Side-chain swaps in a minibinder against human LITAF domain-containing protein

A tyrosine on a strand near the C-terminus of human LITAF domain-containing protein offered a binder both an aromatic face to lean on and a hydroxyl group to hydrogen-bond with. This protein was the target of a helical minibinder of 92 residues. Every structure and every effect on binding described here was predicted by computation, and none was measured.

Target sequence: MPVQAVCPYCGNRIITVTTFVPGALTWLLCTTLFLFGYVLGCCFLAFCIRSLMDVKHSCPVCQRELFYYHRL

Starting binder sequence: HLFDFLNSPGFRKLQRKIMRAHLEIILEALLENIEETRNEIADLRRELAEVRRSGGSEMEAEIIESRIRVLEVELPEDEELAEFIDFMINAL

Backbone model:
Amino acid sequence: MPVQAVCPYCGNRIITVTTFVPGALTWLLCTTLFLFGYVLGCCFLAFCIRSLMDVKHSCPVCQRELFYYHRL
Amino acid sequence: HLFDFLNSPGFRKLQRKIMRAHLEIILEALLENIEETRNEIADLRRELAEVRRSGGSEMEAEIIESRIRVLEVELPEDEELAEFIDFMINAL
Repeated sequence: MPVQAVCPYCGNRIITVTTFVPGALTWLLCTTLFLFGYVLGCCFLAFCIRSLMDVKHSCPVCQRELFYYHRL
Repeated sequence: HLFDFLNSPGFRKLQRKIMRAHLEIILEALLENIEETRNEIADLRRELAEVRRSGGSEMEAEIIESRIRVLEVELPEDEELAEFIDFMINAL
């Protein structure tokens, strides 16, 4: 979820740009579903749920990573 | 035959037990990460108070507040996910 922040690099008050990145949680749930005989499509659904993904917050002005949130 | 064994009630009960065990490991790791995030928020609030007490710049304080805002927005989603995984474990 985007938040209002101050970029330490450009000094501007900005609203972060969020990018969802498959992380450890995403891959663990995907492999668990695959290993226990569920179809590959169910595994793919893990990548469609943003709550299972890590979140990268970036500055829209300087395009630098401000914060990376690891769900695991 | 192999297909008949894989569809047997005994094998499916074993699959559910193993699935439950894996989800419990994931849930434990997630709960630990949630607690680490709560501790980080507390540390950042202490750091913010020190910056404001020492008369630090408004920009420095806003940067710390920005990091706290990020954590406070994402933490409830992790807490909801943990509750959902716990529910799934109990349903197996």

In the starting model, the binder's third helix ran along the target's strands, reaching from target V6 and P8 to that tyrosine, target Y69, and the nearby H57 and R71. The binder's second helix met target L28, T32 and F36 on a helical surface, as well as the target's C-terminal tail. Each variant carried one or more swaps in the binder and was compared with the incumbent, the best design up to that point.

With I63->T + E74->F, both in the third helix, predicted affinity fell. Binder I63 had rested against target P8. Binder E74 had hydrogen-bonded to target H57 and the M1 backbone, touched target V55 and Y69, and formed a salt bridge with target R71. The variant could not be placed reliably on the target, so its contacts were unknown. Phenylalanine cannot make those polar bonds and threonine offers less nonpolar surface than isoleucine, but neither swap could be blamed alone.

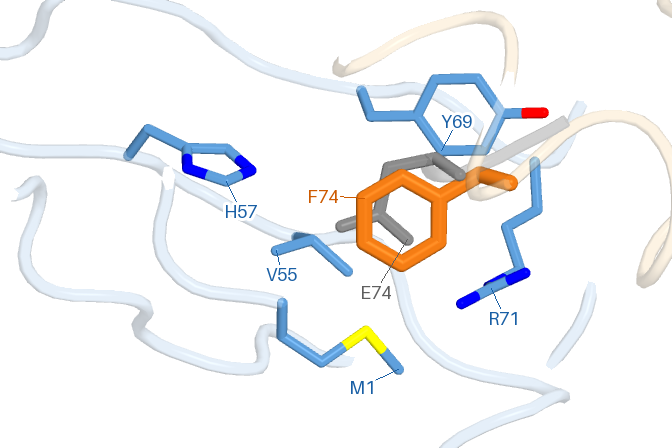
Binder swap E74->F near target M1, H57, Y69 and R71, with the old side chain in gray, the new one in orange and target residues in blue. The close-ups each come from a single predicted structure, whose polar contacts are dashed; the description keeps to bonds found in a majority of the models.

The pair I63->V + E74->Y scored above the starting design and became the incumbent. The smaller binder V63 still reached target P8. Binder Y74 gave up the salt bridge to target R71 but kept the hydrogen bonds to target M1 and H57, and it lay against target H57 as well as V55 and Y69. Tyrosine combines a broad ring with a polar tip, which plausibly suited this partly nonpolar patch, although this variant alone could not divide the credit between its swaps.

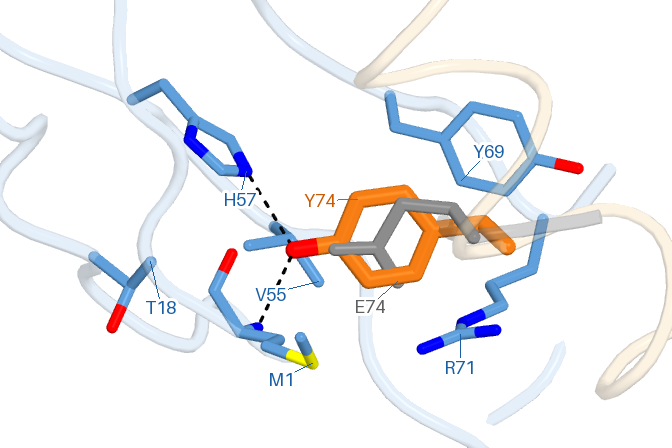
Binder swap E74->Y among target M1, V55, H57, Y69 and R71.

The reversal Y74->E, with binder V63 left in place, was disfavored by the calculation. Glutamate recovered the salt bridge to target R71 and retained the hydrogen bonds, but no longer packed against target H57. Nearby, binder V70 lost target V3 and binder L71 lost target F67, while some other contacts formed. This comparison isolated position 74 and suggested that the ring's fit was worth more than the charge pair. Tyrosine stayed.

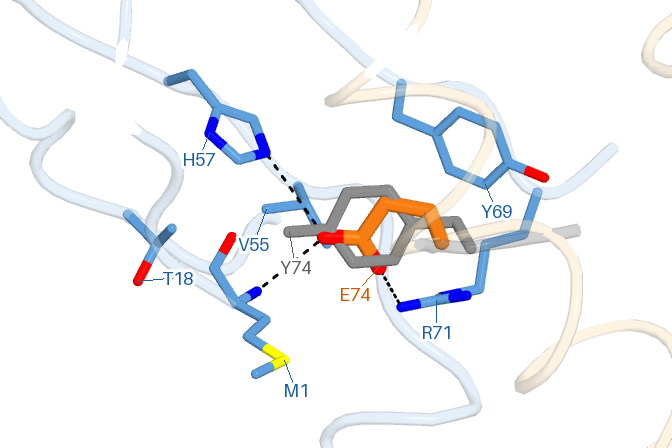
Binder swap Y74->E beside target M1, V55, H57, Y69 and R71.

Y74->H left predicted affinity about level, and the incumbent was retained. Histidine lost the hydrogen bond to the target M1 backbone and the packing against target H57, yet still hydrogen-bonded to H57 and lay against target V55 and Y69. The binder's second helix also picked up contacts with target L29 and L35. A reasonable inference was that position 74 suited a ring able to hydrogen-bond, without needing every contact that tyrosine made.

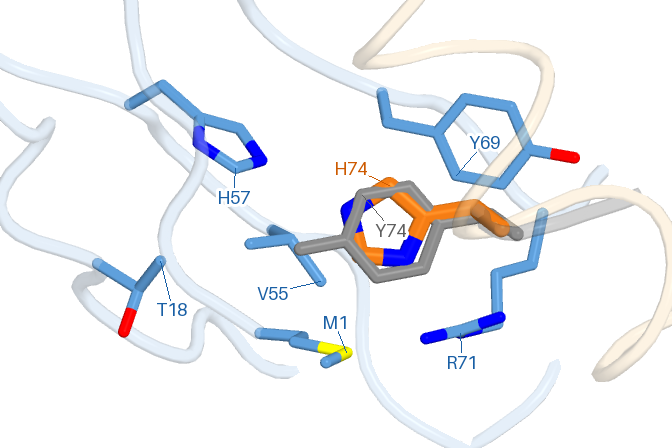
Binder swap Y74->H with target M1, V55, H57 and Y69.

S66->N made the design less likely to bind, by the model, and was dropped. Binder S66 sat in the third helix against target A5, and asparagine kept that contact. Elsewhere, binder L81 lost target L25, while binder H22 and M59 gained contacts. These shifts did not clearly explain the result, though the larger amide may have fitted poorly so close to the target strand.

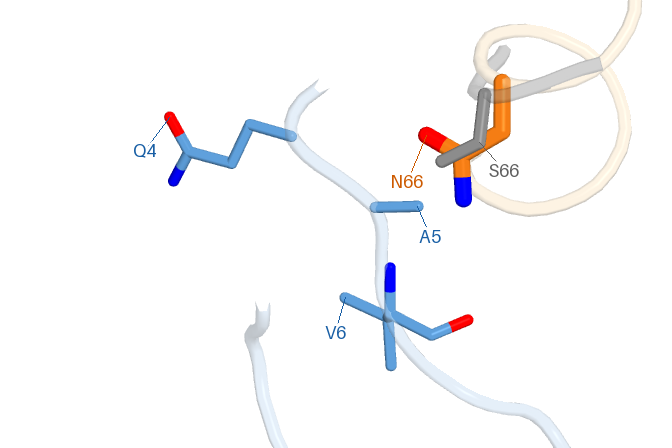
Binder swap S66->N facing target Q4, A5 and V6.

The calculation disfavored S66->V + V70->S. In the incumbent, binder S66 touched target A5, and binder V70, a helical turn away, nestled against target V3 and F67. The variant yielded no trustworthy arrangement of the complex. It put a branched nonpolar group in place of a small polar one and did the opposite beside a hydrophobic patch, so either swap or both could have been responsible.

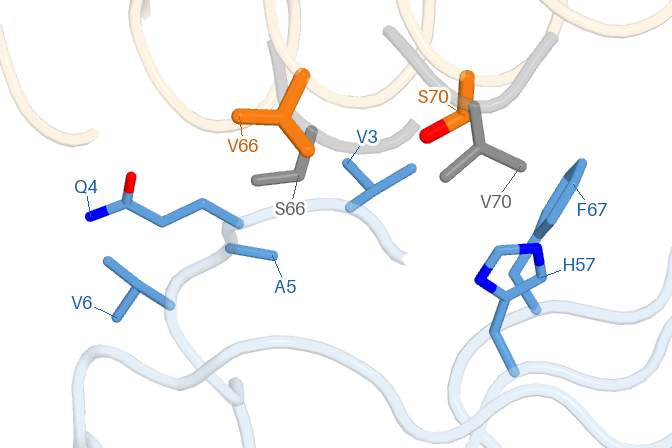
Binder swaps S66->V + V70->S with target V3, A5, V6, H57 and F67.

Predicted affinity rose with L30->K, in the second helix, and the swap was carried forward. Leucine had simply touched L72, the target's last residue. Lysine preserved that contact and added a hydrogen bond to the backbone of target R71, although binder N33 lost its bonds to the backbone of target H70 and R71. Lysine's long hydrocarbon stem can stand in for leucine while its amino group reaches a carbonyl oxygen, which probably suited the exposed backbone of the tail.

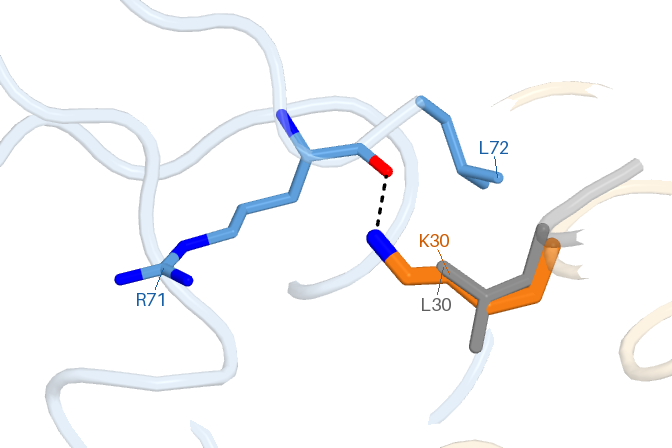
Binder swap L30->K next to target R71 and L72.

A29->K + S66->T scored about even with the new incumbent and was not adopted. Binder position 29, in the second helix, only grazed target L72 as either alanine or lysine. Binder T66 kept target A5 and reached target F67, but binder R67 and V70 both lost contact with that ring. Packing seemed to have been redistributed with no net benefit, and threonine appeared tolerable at position 66, at least in this pairing.

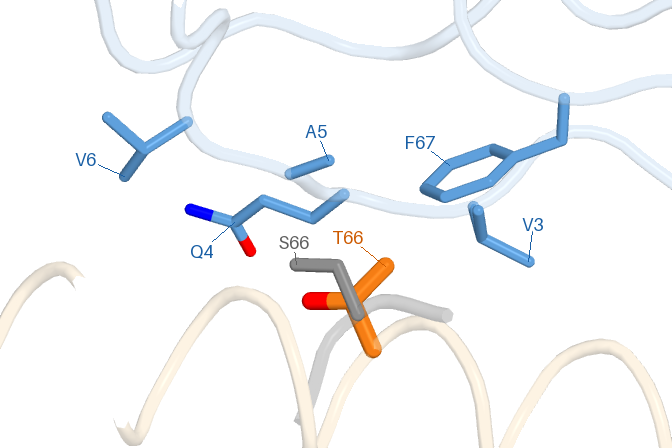
Binder swap S66->T near target V3, A5, V6 and F67.

Q15->M was predicted to destabilize the complex. Binder Q15, early in the second helix, had hydrogen-bonded to the backbone of target F36. Methionine cannot donate such a bond, and it only brushed target L35 and Y38. Binder I18 also came away from target F36. New packing by binder M19, L23 and I26 along the target's helical surface apparently did not compensate, and glutamine was kept.

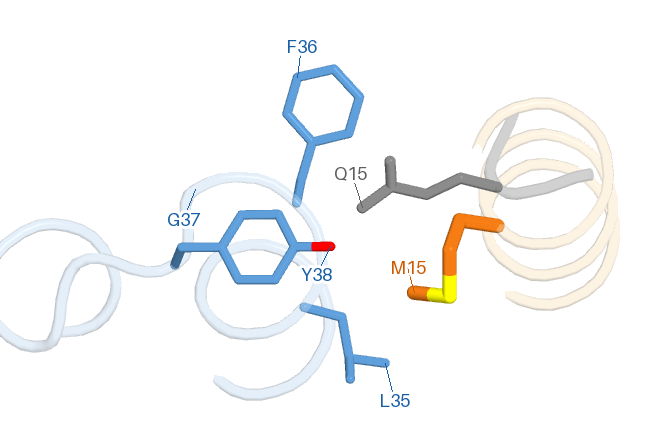
Binder swap Q15->M beside target L35, F36 and Y38.

Y74->E, now tried in the design carrying binder K30, scored below the incumbent. Glutamate paired with target R71 and held on to target M1 and Y69, but it lost tyrosine's contacts with target V55 and H57. The salt bridge between binder E62 and target R13 also disappeared. The preference for the ring thus survived the change in the second helix.

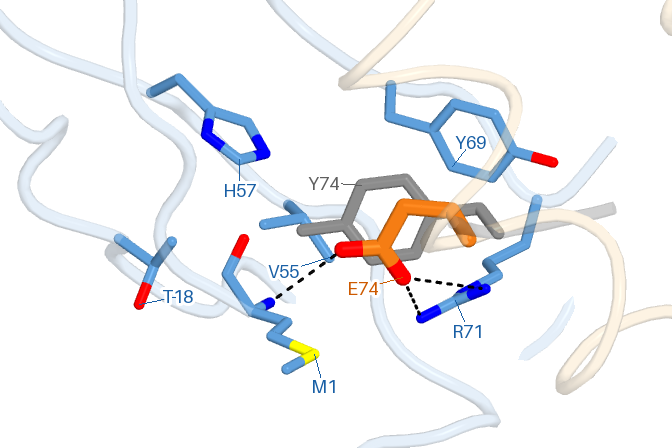
Binder swap Y74->E among target M1, V55, H57, Y69 and R71.

R69->F lowered predicted affinity slightly. Binder R69, in the third helix, had donated a hydrogen bond to the backbone of target Q4, whereas phenylalanine leaned on target V3. Binder M59 and E62 lost their packing against target V6, and binder S66 its packing against target A5. The new nonpolar contact may have repaid much of this looser fit along the strand, but arginine remained.

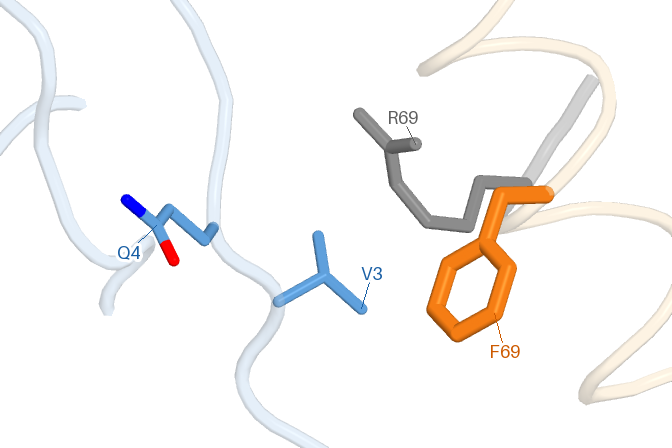
Binder swap R69->F alongside target V3 and Q4.

With D78->W, the design scored far below the incumbent. Binder D78, in the third helix, had touched target Y69, hydrogen-bonded to it and formed a salt bridge with target R71. No dependable placement emerged for the tryptophan variant. Removing the negative charge and adding a bulky ring probably disrupted a spot well matched to a short carboxylate.

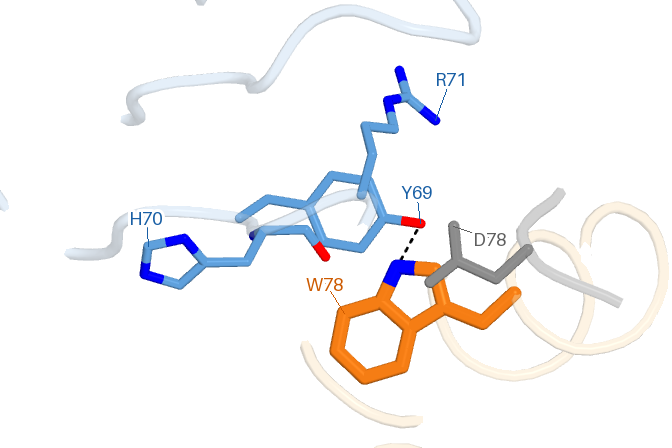
Binder swap D78->W with target Y69, H70 and R71.

Y74->Q + L75->R was strongly disfavored by the calculation. Binder Q74 touched target Y69 and hydrogen-bonded to target R71, but gave up tyrosine's contacts with target M1, V55 and H57. Its neighbor in the binder, L75, had been only marginally in reach of target Y69, and arginine there found no lasting partner. The result agreed with a preference for a polar ring at position 74, although the arginine may have contributed to the size of the fall.

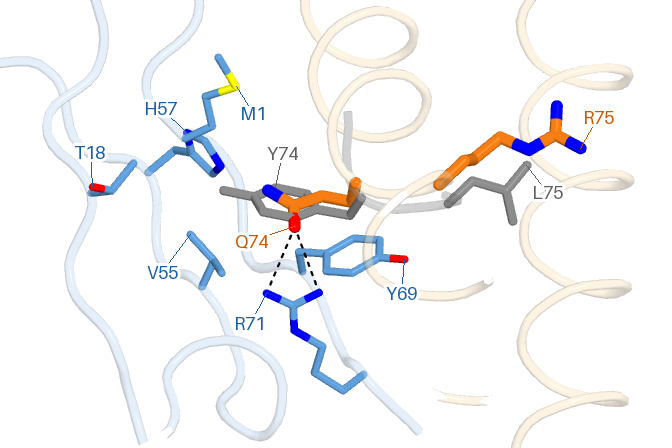
Binder swaps Y74->Q + L75->R near target M1, V55, H57, Y69 and R71.

After V73->S, the model rated binding less likely. Binder V73 had rested against target M1 from the third helix, while serine made no consistent contact with the target. The adjacent binder Y74 also lost its packing against target H57 and gained some against target R71. Valine probably supplied a useful nonpolar surface for the methionine and may have helped seat the tyrosine, so serine was a poor substitute.

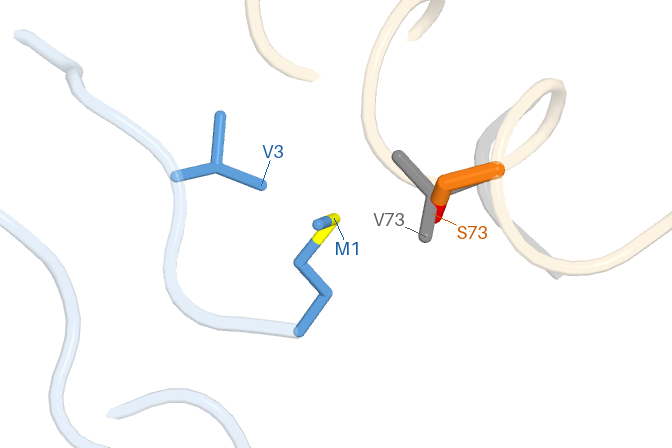
Binder swap V73->S facing target M1 and V3.

Predicted affinity fell sharply with K30->E. Binder K30 had bonded to the target R71 backbone and lain against target L72, whereas glutamate merely skimmed those residues and target L25. A carboxylate cannot donate a hydrogen bond to a backbone carbonyl, and it may also have been repelled by the negative end of the target chain at L72. That reading fitted the order at this position, with lysine ahead of neutral leucine and glutamate far behind lysine.

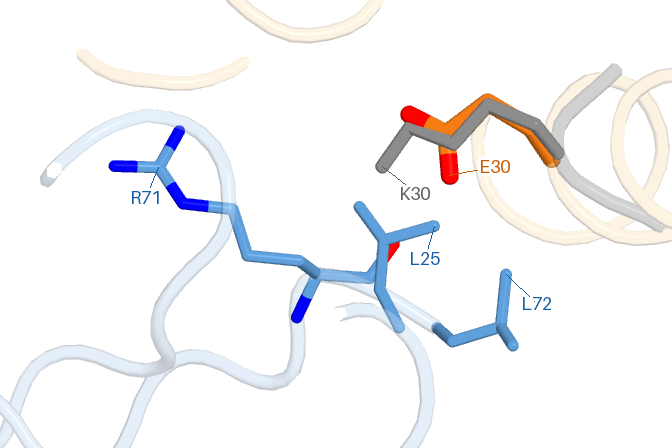
Binder swap K30->E near target L25, R71 and L72.

The combination A29->K + Y74->E was predicted to destabilize the complex. Binder K29, like the alanine before it, stayed at the fringe of target L72. Binder E74 again gained the salt bridge to target R71 while losing contact with target H57, and binder V70 and L71 lost target V3 and F67, respectively. The outcome resembled those of glutamate alone, with no sign of a rescue by the added lysine.

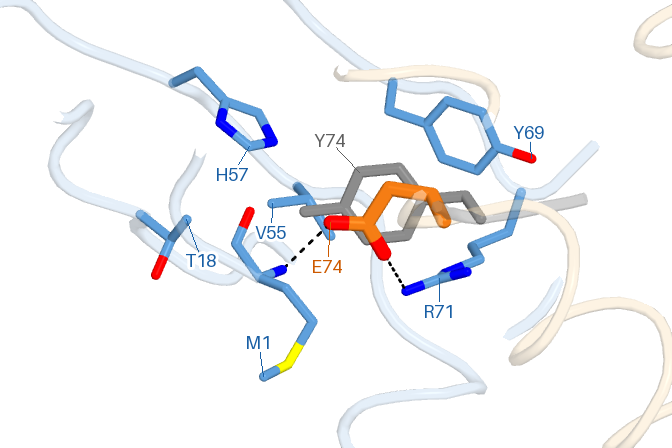
Binder swap Y74->E shown with target M1, V55, H57, Y69 and R71.

T37->N was favored by the calculation and became the incumbent. Binder T37, in the second helix, had scarcely reached target Y69. Asparagine both packed against that tyrosine and hydrogen-bonded to it. Binder N33 regained its bond to the target H70 backbone, while binder M59 lost target V6. The amide extends farther than threonine's hydroxyl, which likely let the second helix engage a residue already held by the third.

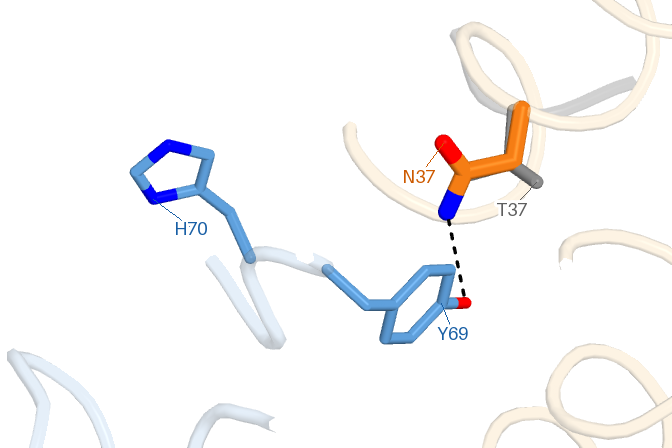
Binder swap T37->N beside target Y69 and H70.

The best design overall carried L30->K + T37->N + I63->V + E74->Y. It scored far above the starting design in the calculation, and its interface was predicted with moderate confidence.

Final binder sequence: HLFDFLNSPGFRKLQRKIMRAHLEIILEAKLENIEENRNEIADLRRELAEVRRSGGSEMEAEVIESRIRVLEVYLPEDEELAEFIDFMINAL

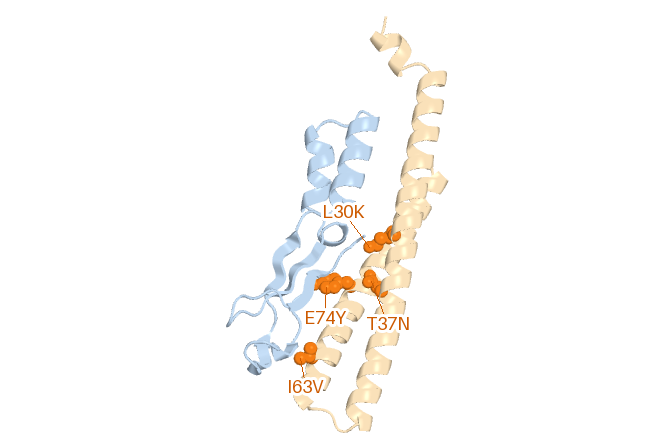
The whole final complex, with the target in pale blue, the binder in pale orange and the side chains that differ from the start as orange spheres.

Taken together, the predictions favored a binder that surrounded target Y69 and held the neighboring tail. That meant an amide at binder position 37, a short acid at 78 to join target Y69 and R71, and a long, positively charged hydrogen-bond donor at 30. At binder position 74 they favored a ring with a polar group, tyrosine or about equally histidine, set against target V55, H57 and Y69.

Along the rest of the site, the favored design kept nonpolar side chains at binder positions 63, 70, 71 and 73, facing target P8, V3, F67 and M1, with binder I18 and M19 covering target F36. It also kept a small hydroxyl-bearing residue at 66, glutamine at 15 and, by a slight margin, arginine at 69. The predictions argued most strongly against an acid at 30, a bulky ring at 78, and glutamine at 74 paired with arginine at 75. They also disfavored asparagine at 66, serine at 73, and giving up the polar ring at 74 in exchange for a salt bridge.